Mutating a minibinder against CheD

The target was a probable bacterial chemoreceptor glutamine deamidase, CheD: MREVRRVGMADLAVGKSPVVLMTIGLGSCVGVALYDPRARIGGLAHIMLPQADGAAVSNPAKFADTALPLLVRNLEALGAVAGRLTAKVAGGAQMFQLARPTETMRIGERNTAAVLAWLRAAGIPLLAQDTGGNWGRTVELDTETGELLVRTITHGEKTL

The starting design was a 64-residue minibinder: MSEKEKYIKKMKLIMLYAQLPQLEALMEYIRERGGGSPEAISNIEQAEEAYEEVEQKIKELEAQ

The two are predicted to dock like this:
Amino acid sequence: MREVRRVGMADLAVGKSPVVLMTIGLGSCVGVALYDPRARIGGLAHIMLPQADGAAVSNPAKFADTALPLLVRNLEALGAVAGRLTAKVAGGAQMFQLARPTETMRIGERNTAAVLAWLRAAGIPLLAQDTGGNWGRTVELDTETGELLVRTITHGEKTL
Amino acid sequence: MSEKEKYIKKMKLIMLYAQLPQLEALMEYIRERGGGSPEAISNIEQAEEAYEEVEQKIKELEAQ
């Protein structure tokens, strides 16, 4: 029987095969799955905001620029090799129908952009993404296979 | 209500409830950085409007 570990909002976790890492409630938040296919070790972060930008943070898992380095460090501590990591990303929806939204209120786009920029700078290949739109997502990372299952209410499911 | 309809309602509620803490985090983020500027006030007002919209959607869905 496979163990399922739930990752909460503004949180992250890592695990070895055959663990499944999952998170629910990805609206404007972005789920980032990192995976070492040789070690069969994966990590999942549920990121809420794009950047702390050097501000003191009580919860580094909340922001892309503090969560992603921590996720990599936790993967390495479990035996993953950073140079083998690949990424799959989901979420970043626009959930609100505001009459004249400011750039600040387009938080799903900002979260997605921050994550993708960080991955590019870190040299971590992005294998797939399912971002944007206006619907919520649940994701499951299977550490045995590296597959990211994305479930929605209104737009079906897909495997990344 | 069928089992499929009950499941869909439950999943919709989970997704709506998840939006509330994200909007709270966004408002906190804006307050920490904005210093009471007119732009920060406008962003807070938009976030509060979205928060009330989500609360209304939850209320309507729970009444079904």

The site ran from the target's strand at Gly25 and loop at Ser28 and Cys29 to the stretch from Met95 to Ile107, with Gln51, Lys62 and Ile153 around it. Two binder helices lay against this surface. Every structure and outcome here was computed, and no affinity was measured. Each variant was built on the baseline, the best design up to that point.

Variant 1. We begin with leucine 23 to arginine, glutamate 28 to leucine and alanine 50 to leucine. Leu23 and Ala50 had rested on the target's Phe96, and Glu28 had formed a salt bridge with its Lys62. With these mutations, the binder was predicted to grip far worse. No reliable pose emerged. A charge beside an aromatic ring, a lost salt bridge or crowding could each have contributed.

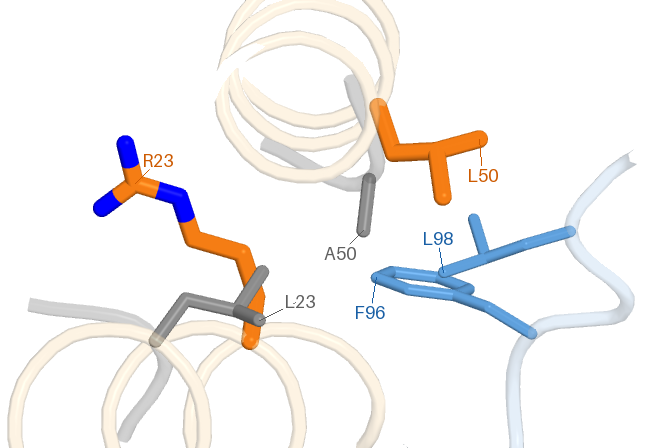
Leucine 23 to arginine and alanine 50 to leucine near the target's Phe96 and Leu98, with old side chains gray, new ones orange and target residues blue. These views use one predicted model apiece and draw its polar contacts as dashes; a bond that most other predictions lack is treated as absent in the text.

Variant 2. Next came methionine 15 to arginine, in the first helix, where Met15 had lain against the target's Gly25, Gly136 and Arg137. The predicted effect on binding was a reduction. Arg15 touched the target's Met95 and Gly136 but left Gly25 and Arg137, perhaps repelled by the latter's positive charge.

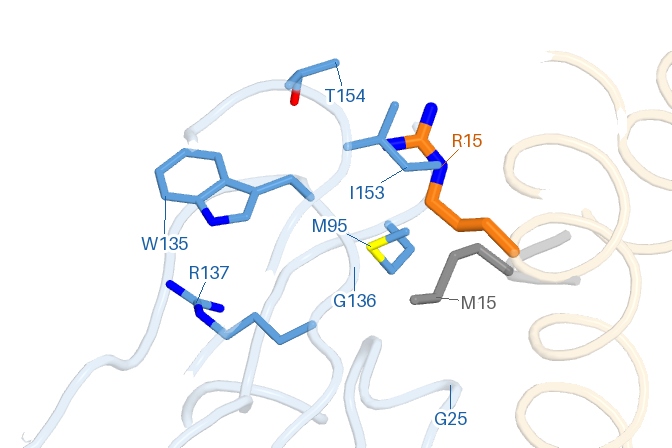
Methionine 15 to arginine, with the target's Gly25, Met95, Gly136 and Arg137.

Variant 3. In the second helix, glutamine 46 went to phenylalanine. Gln46 had touched the target's Leu98 and Met105 and hydrogen-bonded to the backbone of Arg100 and Thr102. The mutation was predicted to be affinity-neutral. Phe46 kept only Met105, so nonpolar contact may have compensated for the lost bonds. The baseline stayed.

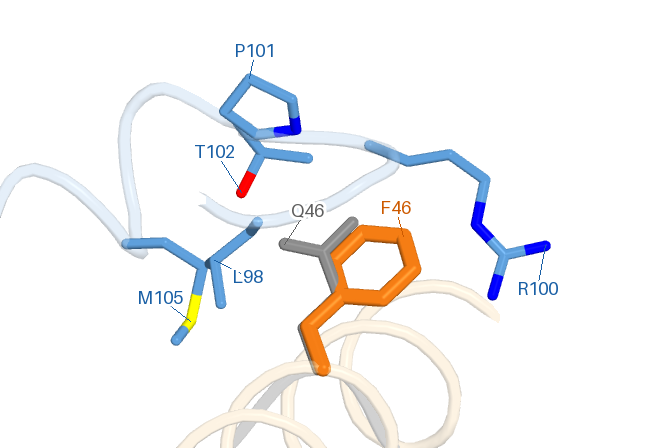
Glutamine 46 to phenylalanine, with the target's Leu98, Arg100, Thr102 and Met105.

Variant 4. This combined methionine 11 to isoleucine, leucine 23 to glycine and alanine 50 to histidine. Met11 had touched the target's Ile153, and the other two its Phe96. The mutations left a weaker predicted binder. Ile11 and His50 kept those partners, while Gly23 had no stable contact. Glycine removes nonpolar surface and tends to loosen helices, making it a plausible cause, though it was not tested alone.

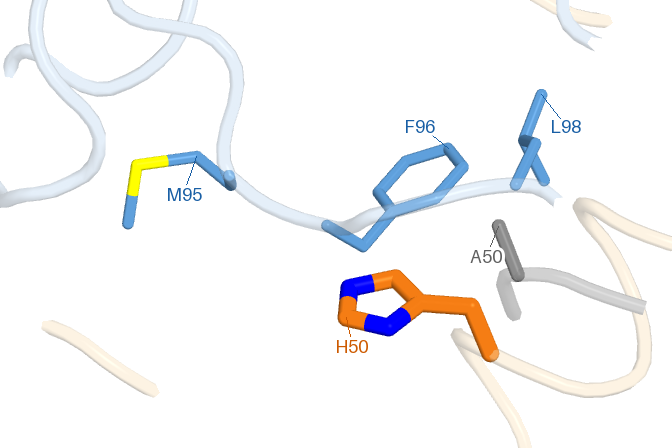
Alanine 50 to histidine, with the target's Met95, Phe96 and Leu98.

Variant 5. Alanine 18 went to methionine and leucine 26 to alanine. Ala18 had sat on the target's Gly25, and Leu26 on its Met105 and Ile107. With this pair, the modelled grip was worse. Met18 additionally reached the target's Met9 and Ile24, while Ala26 retained only Ile107. Either lost packing at 26 or excess bulk at 18 could have been responsible.

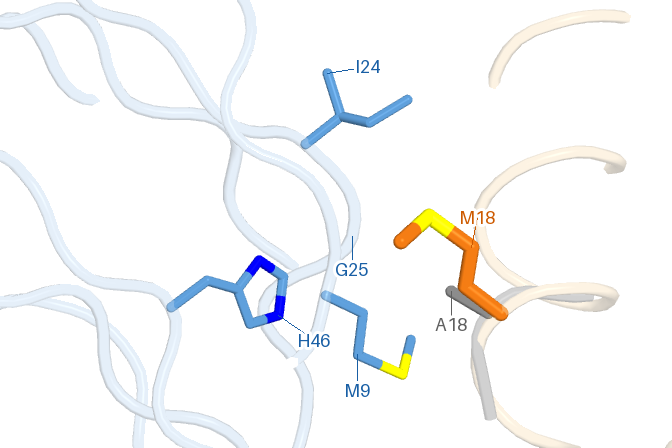
Alanine 18 to methionine, with the target's Met9, Ile24 and Gly25.

Variant 6. Here asparagine 43 went to histidine. Asn43 had hydrogen-bonded to the target's Thr102 and Thr104. The computed effect was a reduction in binding. His43 touched both threonines but bonded only to Thr104, and the binder's Gln46 lost its bonds to the target backbone. The ring probably fitted this polar network poorly.

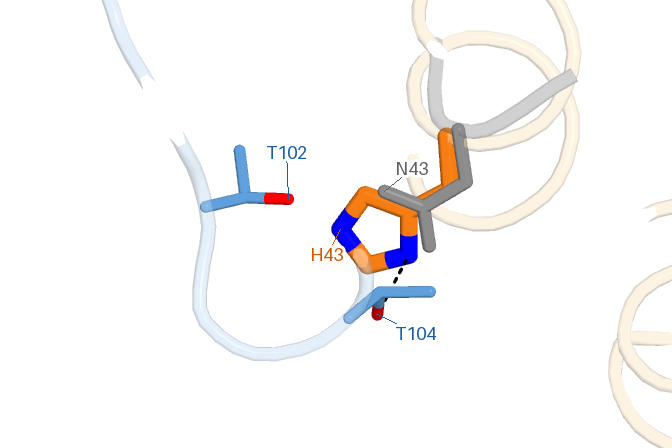
Asparagine 43 to histidine, with the target's Thr102 and Thr104.

Variant 7. Glutamine 22 went to serine and arginine 33 to valine. Gln22 had bonded to the backbone of the target's Ser28 and touched Cys29 and Met48. Arg33 had bonded to the target's Gln51 backbone and paired with Asp53. The variant was predicted to be affinity-neutral and was not kept. Ser22 still bonded to the target's Ser28, and Val33 found its Ala55, which may have offset the losses.

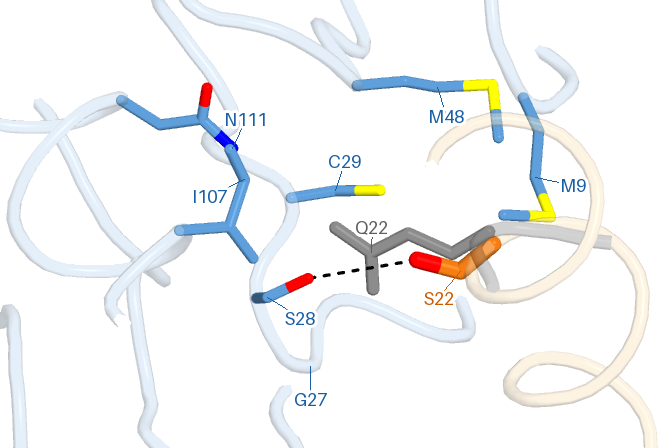
Glutamine 22 to serine, with the target's Ser28, Cys29 and Met48.

Variant 8. Alanine 47 went to phenylalanine and glutamate 53 to glutamine. Ala47 had touched the target's Met105, while Glu53 had only grazed its Gln97. This left an equally good predicted binder, and the baseline stood. Phe47 added the target's Leu98, and Gln53 made no lasting contact. The binder's Leu26 and Ile30 lost contact with the target's Met105 and Thr104, respectively, so gains and losses may have cancelled.

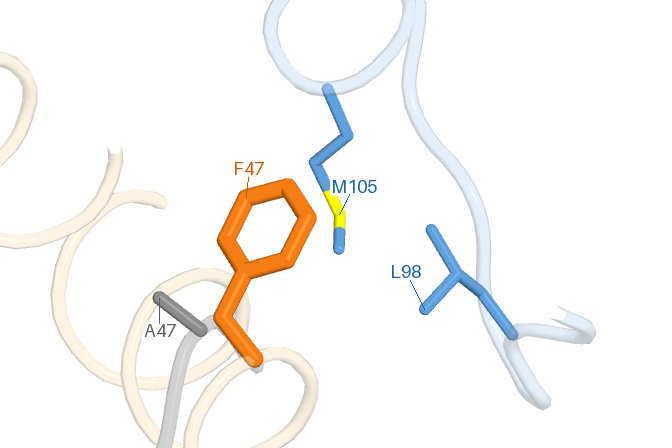
Alanine 47 to phenylalanine, with the target's Leu98 and Met105.

Variant 9. This joined glutamine 22 to asparagine, leucine 23 to arginine and asparagine 43 to isoleucine. The old residues had engaged the target's Ser28 loop, Phe96, and Thr102 and Thr104, respectively. The binder was predicted to grip far worse, and it could not be placed with confidence. Arg23, shared with variant 1, was a natural suspect, although Ile43 also removed a hydrogen-bonding side chain.

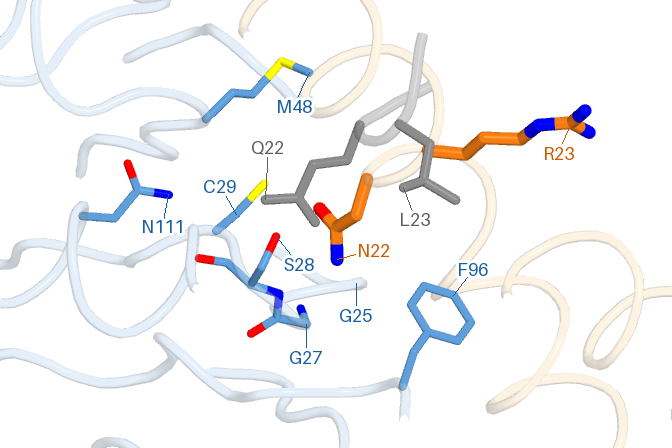
Glutamine 22 to asparagine and leucine 23 to arginine, with the target's Ser28, Cys29 and Phe96.

Variant 10. Glutamate 3 went to proline and asparagine 43 to glutamate. Glu3 had no stable target contact, and Asn43 had bonded to the target's Thr102 and Thr104. The predicted effect was an improvement, and this became the baseline. Pro3 stayed clear of the target. Glu43 bonded to its Thr102 and lay against Thr104 and Met105. A longer, flexible hydrogen-bond acceptor may have suited this spot better than histidine's ring, though a contribution from Pro3 could not be excluded.

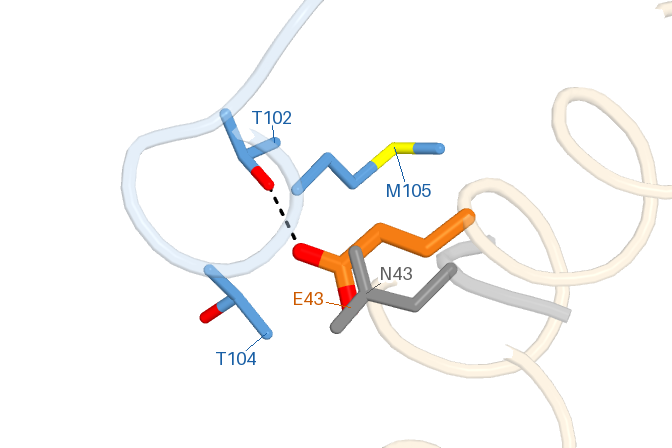
Asparagine 43 to glutamate, with the target's Thr102, Thr104 and Met105.

Variant 11. Then glutamine 22 went to glutamate. In the new baseline, Gln22 had bonded to the target's Gly25 and Ser28 and touched Met9 and Cys29. The mutation was predicted to be affinity-enhancing and was carried forward. Glu22 hydrogen-bonded to the backbone of the target's Gly27, Ser28 and Cys29. The side chain hardly changed in size, so the likely explanation was chemical: consecutive backbone NH groups can cradle a negative carboxylate especially well.

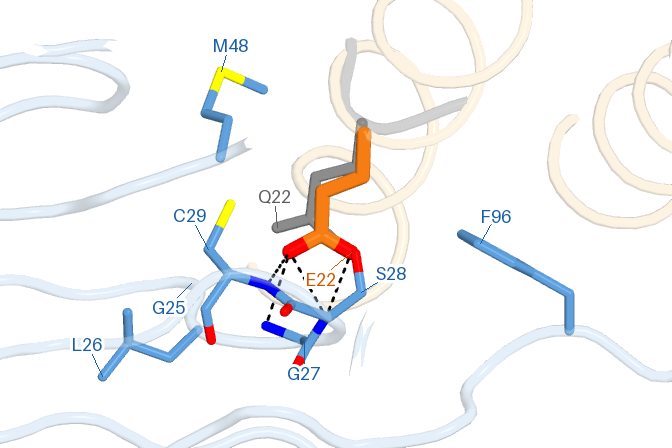
Glutamine 22 to glutamate, with the target's Gly27, Ser28 and Cys29.

Variant 12. Glutamate 39, which had only brushed the target's Thr102, went to lysine. That left an equally good predicted binder, so the baseline held. Lys39 gained a hydrogen bond to the target's Thr104, but at the rim such a bond probably offered little over one to water.

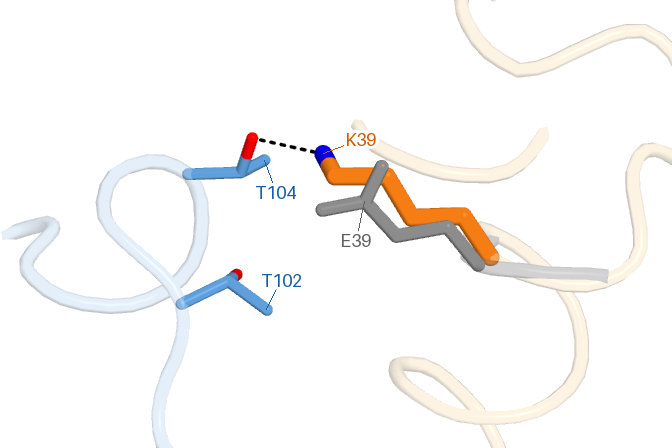
Glutamate 39 to lysine, with the target's Thr102 and Thr104.

Variant 13. Tyrosine 29 went to threonine and arginine 33 to asparagine. Tyr29 had covered the target's Leu49, Pro50, Phe63 and Ile107, and Arg33 had bonded to its Gln51 backbone. With both shortened, the predicted grip was worse. Thr29 scarcely reached the target's Leu49, and Asn33 had no stable partner. Since Arg33 had been replaced without a net penalty in variant 7, losing the aromatic ring was the likelier cause.

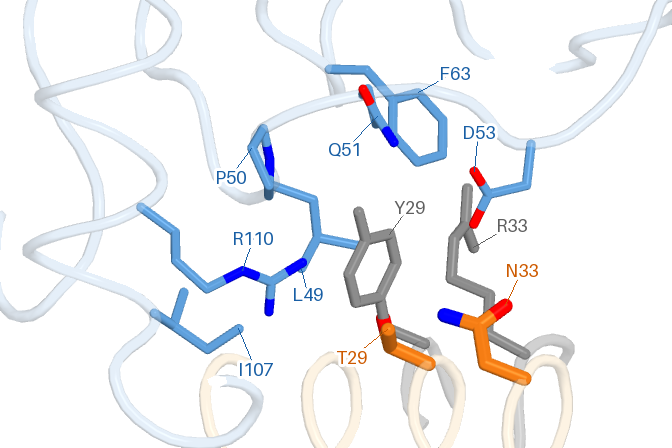
Tyrosine 29 to threonine and arginine 33 to asparagine, with the target's Leu49, Pro50, Gln51, Phe63 and Ile107.

Variant 14. Methionine 15, still against the target's Gly25, Gly136 and Arg137, went to histidine. The computed effect on binding was neutral, and the baseline was unchanged. His15 traded the target's Gly25 for Ile153. Unlike arginine, this mostly uncharged side chain stayed beside the target's Arg137, which may explain why it was tolerated.

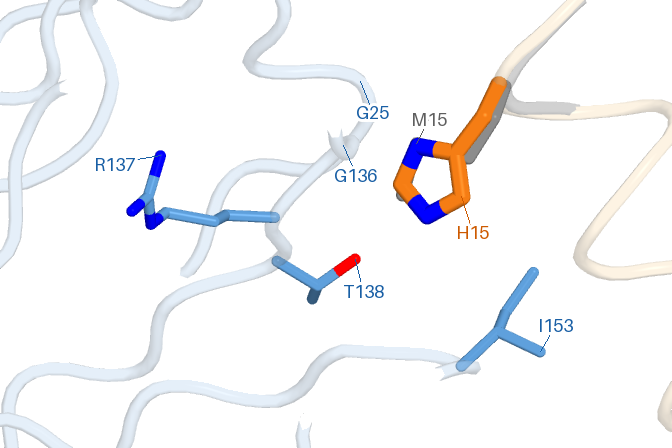
Methionine 15 to histidine, with the target's Gly25, Gly136, Arg137 and Ile153.

Variant 15. Glutamate 39 went to asparagine and serine 42 to aspartate. Glu39 had skimmed the target's Thr102, and Ser42 had hydrogen-bonded to its Arg100. The pair was predicted to be affinity-neutral and was set aside. Asn39 remained marginal, while Asp42 formed a salt bridge with the target's Arg100. Exchanging one polar contact for another probably gained little here.

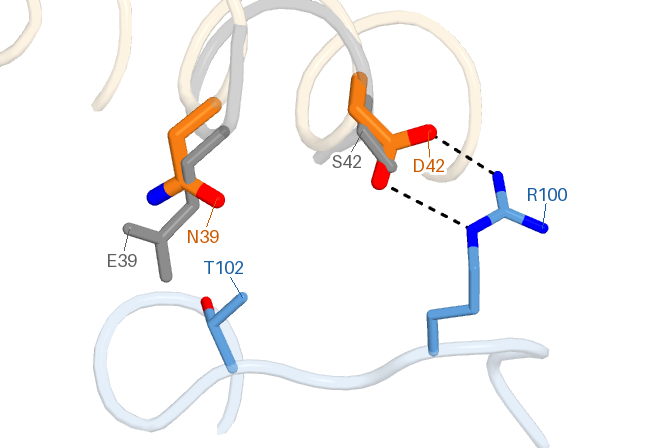
Glutamate 39 to asparagine and serine 42 to aspartate, with the target's Arg100 and Thr102.

Variant 16. This brought together methionine 15 to histidine, glutamine 19 to arginine and alanine 47 to leucine. Met15 had lain on the target's Gly25, Gly136 and Arg137, Gln19 on its Met95 and Phe96, and Ala47 had by now barely reached its Met105. The mutations left a stronger predicted binder, and all were kept. His15 sat as in variant 14. Arg19 preserved the glutamine's packing and added a bond to the target's Gly25 backbone, while Leu47 settled on its Met105. Since His15 alone had been neutral, the gain probably involved Arg19, Leu47 or both.

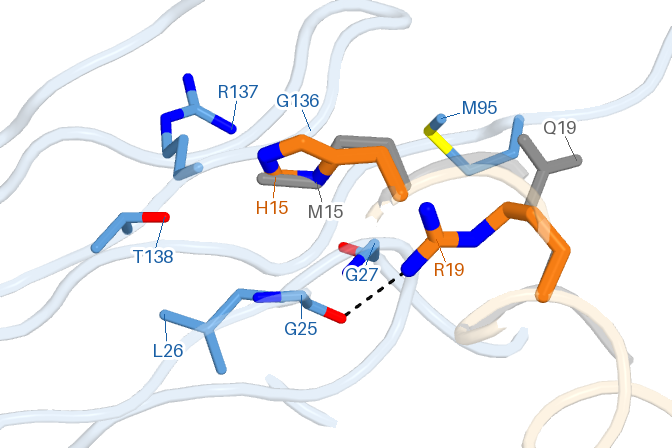
Methionine 15 to histidine and glutamine 19 to arginine, with the target's Gly25, Met95, Gly136 and Arg137.

Variant 16 was the best design overall, carrying Pro3, His15, Arg19, Glu22, Glu43 and Leu47. It had a confidently modelled interface and was predicted to bind far better than the start.

Its sequence was: MSPKEKYIKKMKLIHLYARLPELEALMEYIRERGGGSPEAISEIEQLEEAYEEVEQKIKELEAQ

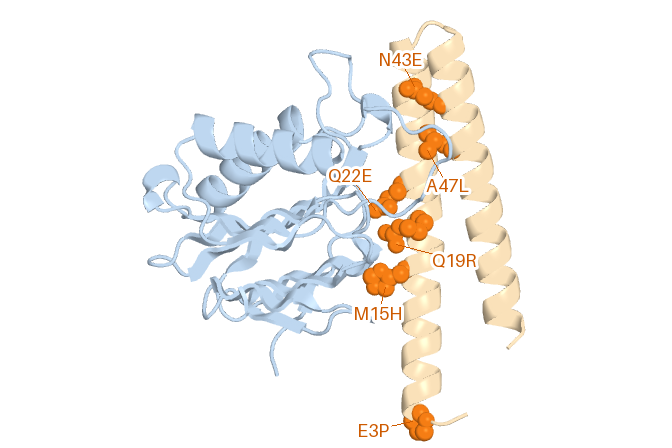
The whole final complex, with the target pale blue, the binder pale orange and side chains that differ from the start as orange spheres.

So what did this target want? The predictions most clearly favored glutamate at binder position 22, against the backbone of the target's Gly27 to Cys29. With less certainty, because mutations came in groups, they favored nonpolar packing from Leu23 on the target's Phe96, Leu26 on its Ile107 and Leu47 on its Met105, and an aromatic Tyr29 over its Leu49, Pro50 and Phe63. The same caution applied to Arg19 reaching the target's Gly25 backbone and Glu43 beside its Thr102. The best design also kept small alanines at 18 and 50, and Glu28 paired with the target's Lys62.

Binder positions 33, 39, 42 and 46 appeared more forgiving, and added polar contacts at the rim brought no predicted gain. The predictions argued against arginine at 15 and histidine at 43 and, from combined mutations, against arginine or glycine at 23 and short side chains at 26 or 29.